The target was a Bacteroidota protein annotated as "plasmid stabilization system".

Target sequence: MNYTRIVKPEAELDILRSAQWYERKQQDLGLRFLDEVEEKLDLITSNPLHYQVRYNTIRFSLIKHFPYAIHFIVEDKNVVVLAVLGTREDPDKWQ

Starting binder: RLSEEAKEIVSEIERKLKSGEMTKEEAFEFFLNTKDREVTYILAVIFARFGIPLDESEYIRER

A model of the two together, with the target as the first chain:
């Protein structure tokens, strides 16, 4: 465990916003989303180079039971989380 | 994994919100001032249950 996790403020808001949205859909669903995000971040931080670079230096990892991906880069000994985004977002909603 | 300690802290805040011992304004001030990431995240979820809005501009400014 030699990497430091850094979650950018924007990625943090991605997490909070999505967790709130799930919790409004069903009680405890937001908490389950948070658990899975945290679990994936732990896995990423423990072995970030395992994940394939997709473009530029950005790597992706999917959340197990939610259609979301964690976007991150590795800089030196830092895992920098840039965004947590839905994988099935309607292109028209990217405005 | 989110810790049981963080869940317990937030459960007490939720109890206080339900009972009226803590106001929504007080809970939001606690949210802005806590440095514990897990408490912050779980509390934001609990806020969705109580209709407490997340002011993203203030969150960014205070963090």
């Amino acid at each position: 465990m030699n990497y430091t996790r850094i979650v950018k403020p924007e990625a943090e808001l991605d997490i909070l916003r999505s967790a709130q949205w799930y919790e409004r859909k069903q009680q405890d669903l937001g908490l389950r989303f948070l658990d899975e995000v945290e679990e994936k971040l732990d896995l990423i931080t423990s072995n970030p180079l395992h994940y394939q670079v997709r473009y530029n230096t950005i790597r992706f990892s999917l959340i197990k039971h939610f259609p979301y991906a964690i976007h991150f880069i590795v800089e030196d000994k830092n895992v920098v989380v840039l965004a947590v985004l839905g994988t099935r977002e309607d292109p028209d909603k990217w405005q | 994994r989110l810790s049981e300690e963080a869940k317990e802290i937030v459960s007490e805040i939720e109890r206080k919100l339900k009972s009226g011992e803590m106001t929504k304004e007080e809970a939001f001030e606690f949210f802005l001032n806590t440095k514990d990431r897990e408490v912050t995240y779980i509390l934001a979820v609990i806020f969705a249950r109580f209709g407490i809005p997340l002011d993203e501009s203030e969150y960014i400014r205070e963090r």

All the structures and binding effects described here were computed, and none was measured.

## Round 1: A48V

Binder residue A48, in helix 3, lay against the target's Q20 and E23. With valine in its place, the design came out ahead in the prediction and became the parent sequence, the design on which further substitutions were made. V48 kept those contacts and also reached target R24. Its extra methyl groups probably covered more of the nonpolar stems of these long side chains.

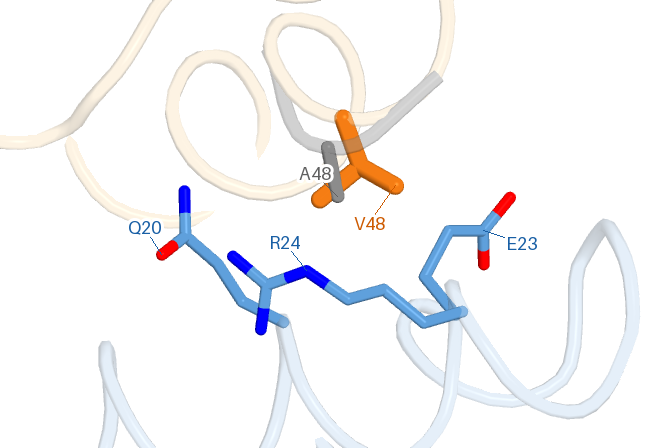
A48V beside target Q20, E23 and R24, with the old side chain in gray, the new one in orange and target residues in blue. The close-ups each come from a single predicted structure, whose polar contacts are dashed; the text goes by what most predictions agree on, which may be fewer bonds.

## Round 2: R1H/E56D

These substitutions fell in loops at opposite ends of the binder. R1 had made a backbone hydrogen bond to target D42, while E56 had rested on target L13 and formed a salt bridge with R17. Predicted binding was reduced. H1 kept the backbone bond and added contacts with target D35 and E39, but D56 lost the salt bridge and only grazed L13. Aspartate, one carbon shorter than glutamate, may have lacked the reach, although it was not tested alone.

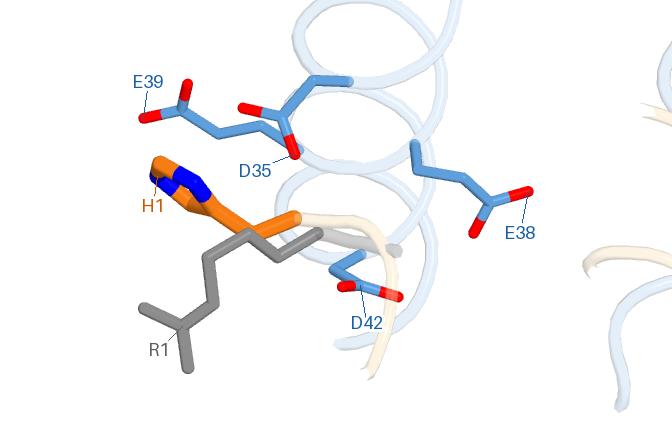
R1H with target D35, E38, E39 and D42.

## Round 3: R1G

Glycine removed the side chain of binder R1, whose hold on target D42 had been through the backbone. The substitution was predicted to be tolerated, and the parent sequence was kept. G1 merely brushed target D35, E38, E39 and D42. Despite all these nearby acids, the arginine's positive charge apparently contributed little.

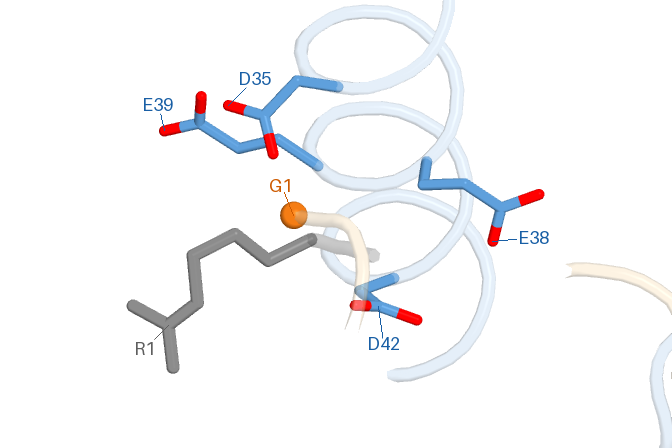
R1G with target D35, E38, E39 and D42.

## Round 4: L2I/A44L

The binder's loop residue L2 had sat against target L34 and D35. Its A44, in helix 3, had touched target L16 and made a backbone hydrogen bond to Q20. This pair came out far behind in the prediction. Both new residues kept the old contacts, but binder L54 parted from target L16 and Q20, and binder Y41 from I15. A leucine in a space suited to alanine may have crowded its neighbours, though L2I could share the responsibility.

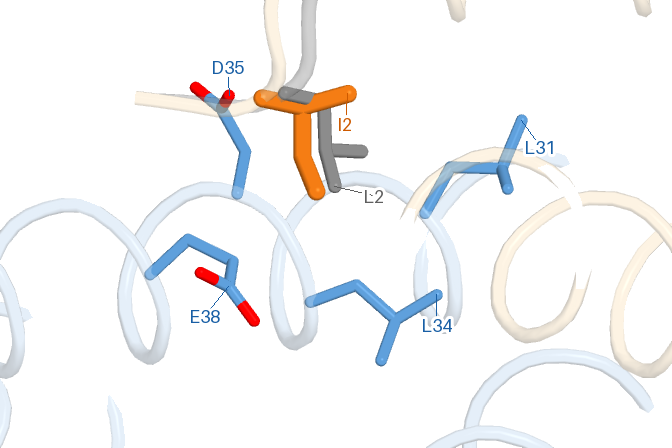
L2I with target L31, L34, D35 and E38.

## Round 5: Y41F/L54F

In helix 3 of the binder, Y41 had covered target E12, I15, L16 and L34, and in the C-terminal loop L54 had touched L16 and Q20. Making both phenylalanine was predicted to be damaging. F41 met the same residues as the tyrosine, whereas F54 left target Q20 for L13. The rigid ring at 54 may have fitted less well, or the hydroxyl at 41 may have been missed.

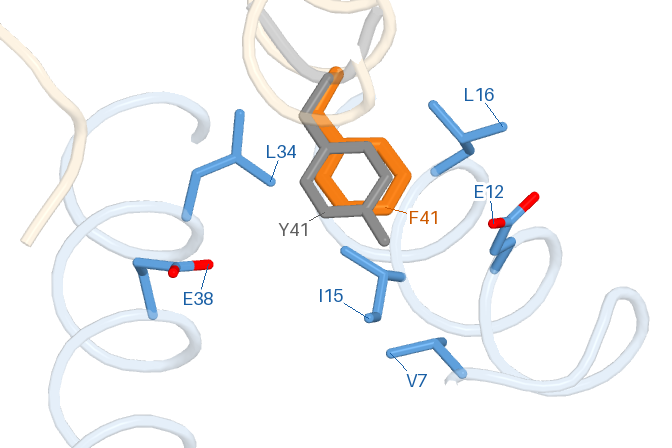
Y41F with target E12, I15, L16 and L34.

## Round 6: L2G

Binder L2, which leaned on target L34 and D35 and hydrogen-bonded to D35 through its backbone, was cut back to glycine. Predicted binding fell. G2 made no lasting contact, and neighbouring R1 lost its bond to target D42. The leucine seemed to anchor the binder's N-terminus, which a flexible residue without a side chain would do poorly.

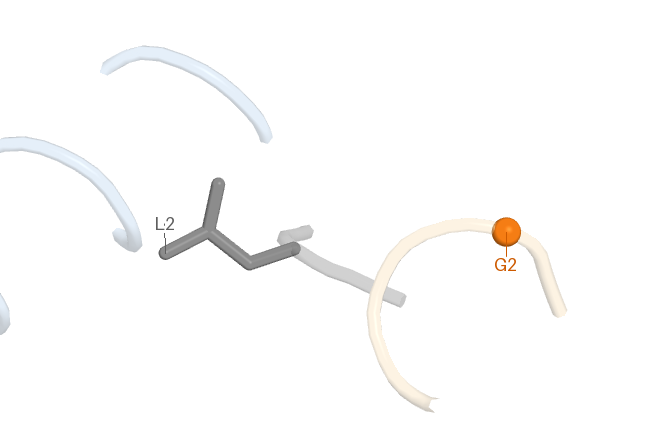
L2G, with the old binder laid onto the new pose and no target residue near enough to be drawn.

## Round 7: L2F/A44Q

Phenylalanine replaced binder L2 beside target L34 and D35, and glutamine replaced binder A44 beside L16 and Q20. The prediction put this design far behind the parent sequence. F2 touched target L34 and E38 but gave up D35, including the backbone bond. Q44 kept the alanine's contacts, yet binder L54 again lost target L16. As in round 4, this suggested crowding at 44, but position 2 had changed both times too.

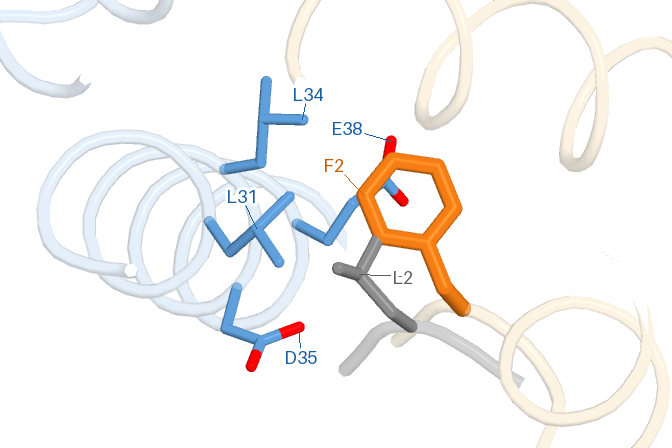
L2F with target L31, L34, D35 and E38.

## Round 8: E38R

The binder's E38, in helix 3, sat close to a like charge, the target's own E38. Reversing its charge with arginine reduced predicted binding. R38 lay against the target glutamate without forming a salt bridge, and binder R1 lost its bond to target D42. Disturbing the N-terminus may have cost more than removing the repulsion gained.

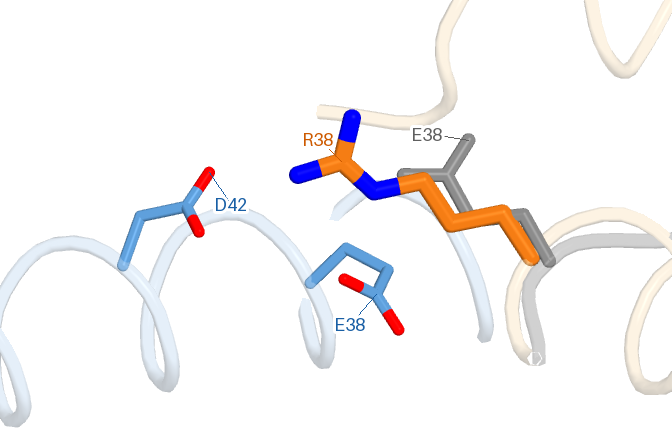
Binder E38R with target E38 and D42.

## Round 9: R1Y/V48R

Tyrosine took the place of binder R1, with its backbone bond to target D42, and arginine that of binder V48, which rested on Q20, E23 and R24. Together they were predicted to be severely damaging. The model could not place the binder reliably, so no new contacts could be read. Since position 1 had tolerated glycine, V48R was the likelier cause, bringing bulk and positive charge next to target R24, but an effect of the tyrosine could not be excluded.

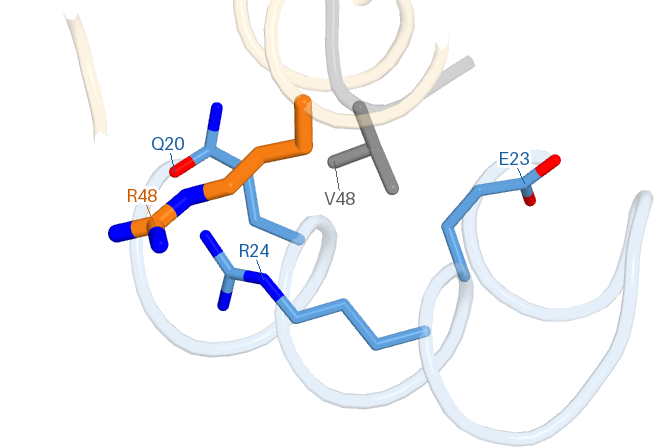
V48R with target Q20, E23 and R24, the variant laid onto the earlier design's pose.

## Round 10: I42V/Y59W

Binder I42, in helix 3, had only skimmed target L31 and L34. Binder Y59, in the C-terminal loop, had lain across target E12, L13 and L16 and hydrogen-bonded to E12. The variant came out behind in the prediction. V42 remained marginal to the interface, while W59 extended to target P9 but lost the hydrogen bond. The larger ring may have fitted awkwardly, or valine may have supported the helix less well; the contacts did not settle it.

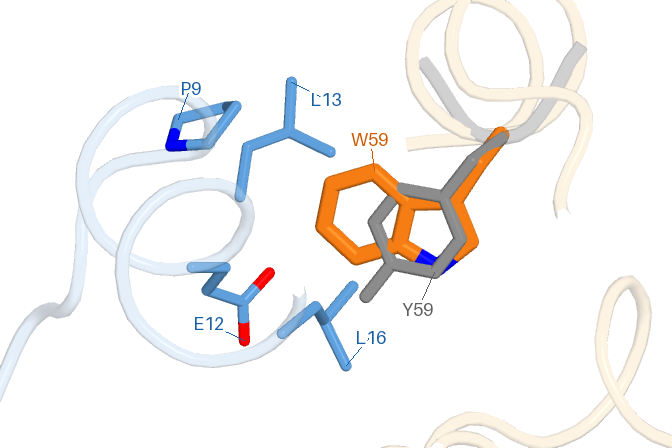
Y59W with target P9, E12, L13 and L16.

## Round 11: L2E/Y41F

Binder L2, against target L34 and D35, became glutamate, and binder Y41, over E12, I15, L16 and L34, became phenylalanine. Predicted binding was reduced. F41 preserved the ring's contacts, but E2 had no stable partner and binder R1 again let go of target D42. The resemblance to L2G pointed to the missing leucine, and an acid would also be a poor match for target D35 and E38.

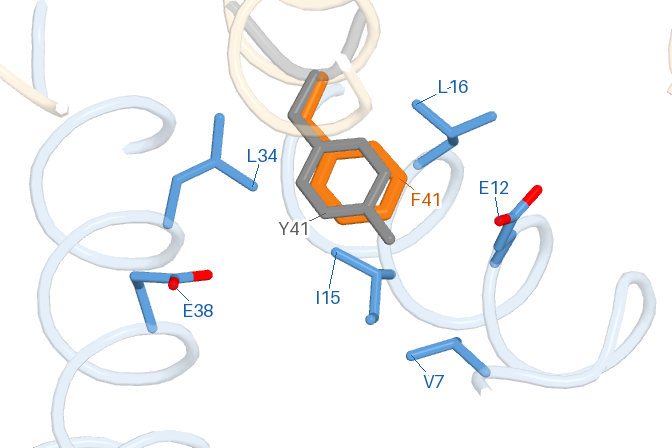
Y41F with target E12, I15, L16 and L34.

## Round 12: V45S/Y59V

Binder V45, in helix 3, had nestled among target A19, E23, G30, L31 and L34, and binder Y59 had spanned E12, L13 and L16. Shrinking both left the design far behind in the prediction. S45 made only faint contact with the valine's site, and V59 retained just target L16, which binder Y41 and L54 both lost. The pair probably left too much nonpolar surface uncovered, with serine too small and polar for the hollow beside target G30.

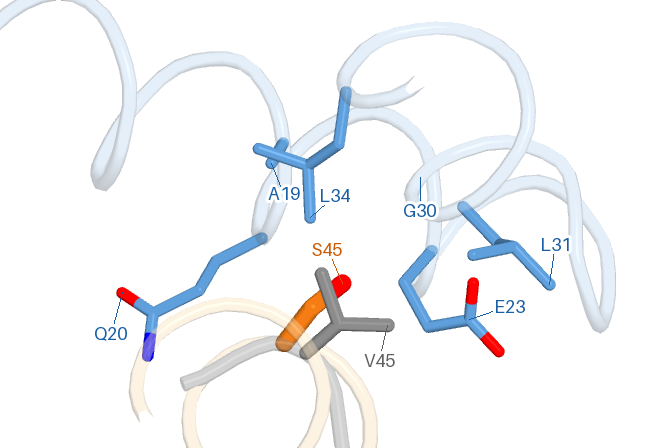
V45S with target A19, E23, G30, L31 and L34.

## Round 13: Y41F/V45Q

These substitutions altered successive turns of binder helix 3, where Y41 had reached target E12, I15, L16 and L34, and V45 had occupied the site around A19 and G30. Predicted binding dropped sharply. The binder shifted, carrying F41 to target L34, D35 and E38 and leaving Q45 with only L31 and L34. Because F41 had stayed in place in rounds 5 and 11, the long, polar glutamine was the likelier source of the movement.

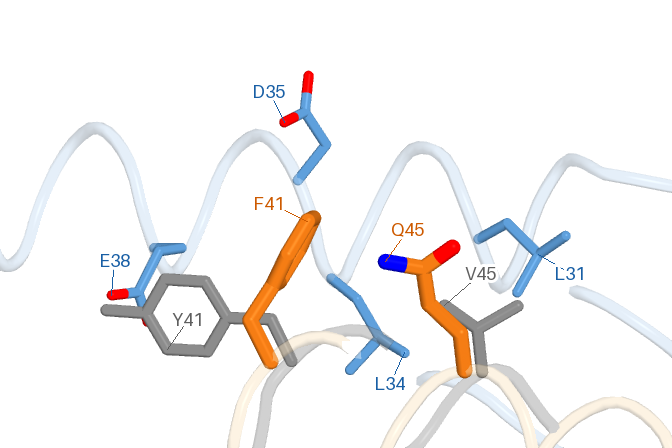
Y41F/V45Q with target L31, L34, D35 and E38, the old binder laid onto the new pose.

## Round 14: V45K/E56D

Lysine replaced binder V45 amid target A19, G30, L31 and L34, and aspartate replaced binder E56, the partner of target L13 and R17. The combination was predicted to be highly damaging, and no dependable binding arrangement emerged. E56D had been part of a milder setback in round 2, so much of this one probably came from forcing a long, charged side chain into a snug, largely nonpolar site.

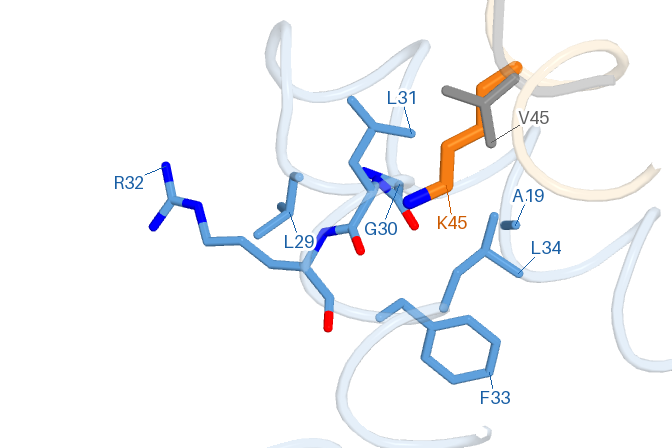
V45K with target A19, G30, L31 and L34, the variant laid onto the earlier design's pose.

## Round 15: Y59F

This substitution removed the hydroxyl from binder Y59, which touched target E12, L13 and L16 and hydrogen-bonded to E12. Predicted binding was essentially unchanged, and the parent sequence stayed. F59 still lay on E12 and L16, while salt bridges appeared from binder R37 to target E12 and from binder K7 to target D35. The hydrogen bond seemed dispensable, perhaps because these compensated for it.

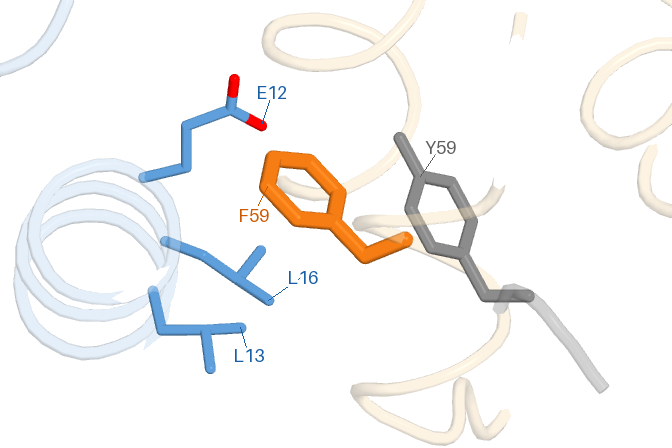
Y59F with target E12, L13 and L16, the old binder laid onto the new pose.

## Round 16: Y41L/I60L

Leucine replaced both binder Y41, over target E12, I15, L16 and L34, and the binder's loop residue I60, against P9 and L13. The pair was predicted to be tolerated but did not displace the parent sequence. L41 lost target E12 while keeping the hydrophobic partners, and L60 matched the isoleucine's contacts. Position 41 therefore seemed to need nonpolar bulk more than an aromatic ring.

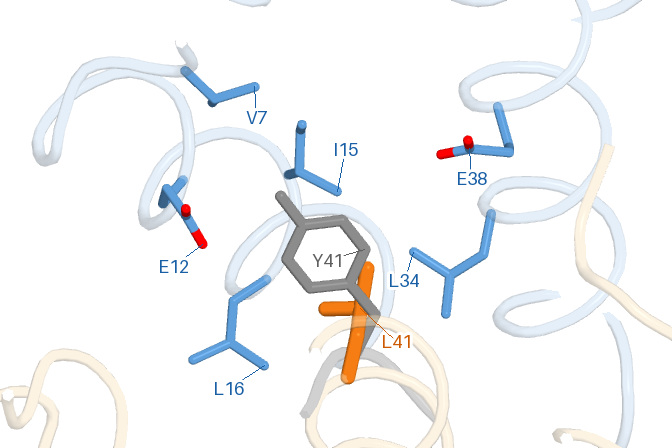
Y41L with target E12, I15, L16 and L34.

## Round 17: F28Y/Y59F

Binder F28, in helix 2, had made no persistent contact with the target, whereas binder Y59 had touched E12, L13 and L16. One gained a hydroxyl and the other lost one. Predicted binding was improved, and this design became the parent sequence. Y28 also stayed off the interface, F59 lay on target E12 and L16, and the salt bridges of round 15 returned. Since Y59F alone had been neutral, the gain appeared to depend on F28Y, perhaps through the binder's own fold. The contacts did not explain it.

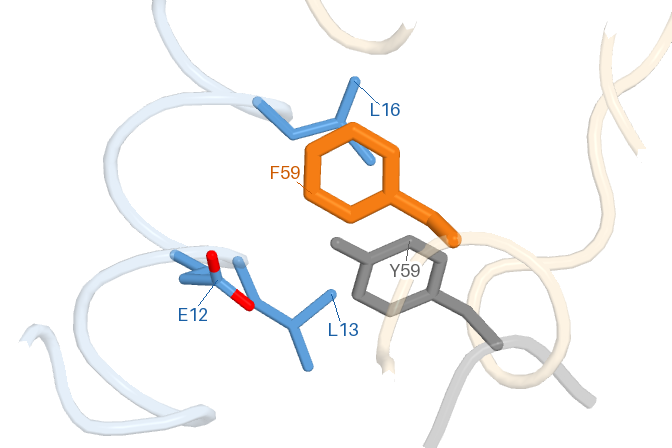
Y59F with target E12, L13 and L16.

## What the predictions favored

The best design carried F28Y/A48V/Y59F and came out far ahead of the starting binder in the prediction.

Final binder: RLSEEAKEIVSEIERKLKSGEMTKEEAYEFFLNTKDREVTYILAVIFVRFGIPLDESEFIRER

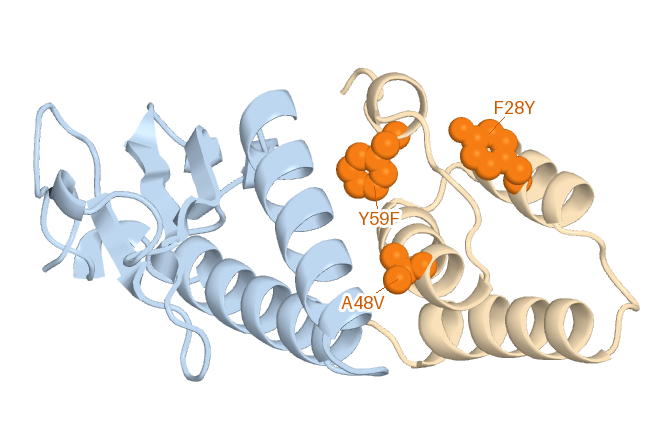
The whole final complex, with the target in pale blue, the binder in pale orange and the side chains that differ from the start as orange spheres.

The predictions favored a largely nonpolar face on binder helix 3: a sizeable hydrophobic residue at 41 against target I15 and L34, alanine at 44, valine at 45 among target A19, G30, L31 and L34, and valine at 48 against Q20, E23 and R24. Every design with a larger residue at 44, a polar or charged one at 45, or arginine at 48 fared much worse, although each carried another substitution too.

Around that core, the predictions favored leucine at binder position 2 beside target L34 and D35, phenylalanine or tyrosine at 59 over E12 and L16, and isoleucine or leucine at 60 against P9 and L13. Away from the interface, tyrosine at 28 was favored in combination with F59. Binder position 1 could do without a side chain, whereas glycine at 2 was best avoided.

At the edges, the best design paired binder E56 with target R17, R49 with E23 and D28, R37 with E12, and K7 with D35. Charge matching alone was no sure guide, since the R37 bridge also appeared in poorer designs and arginine at binder position 38 reduced predicted binding. Above all, the predictions favored nonpolar side chains sized to their sites, with charges kept to the rim.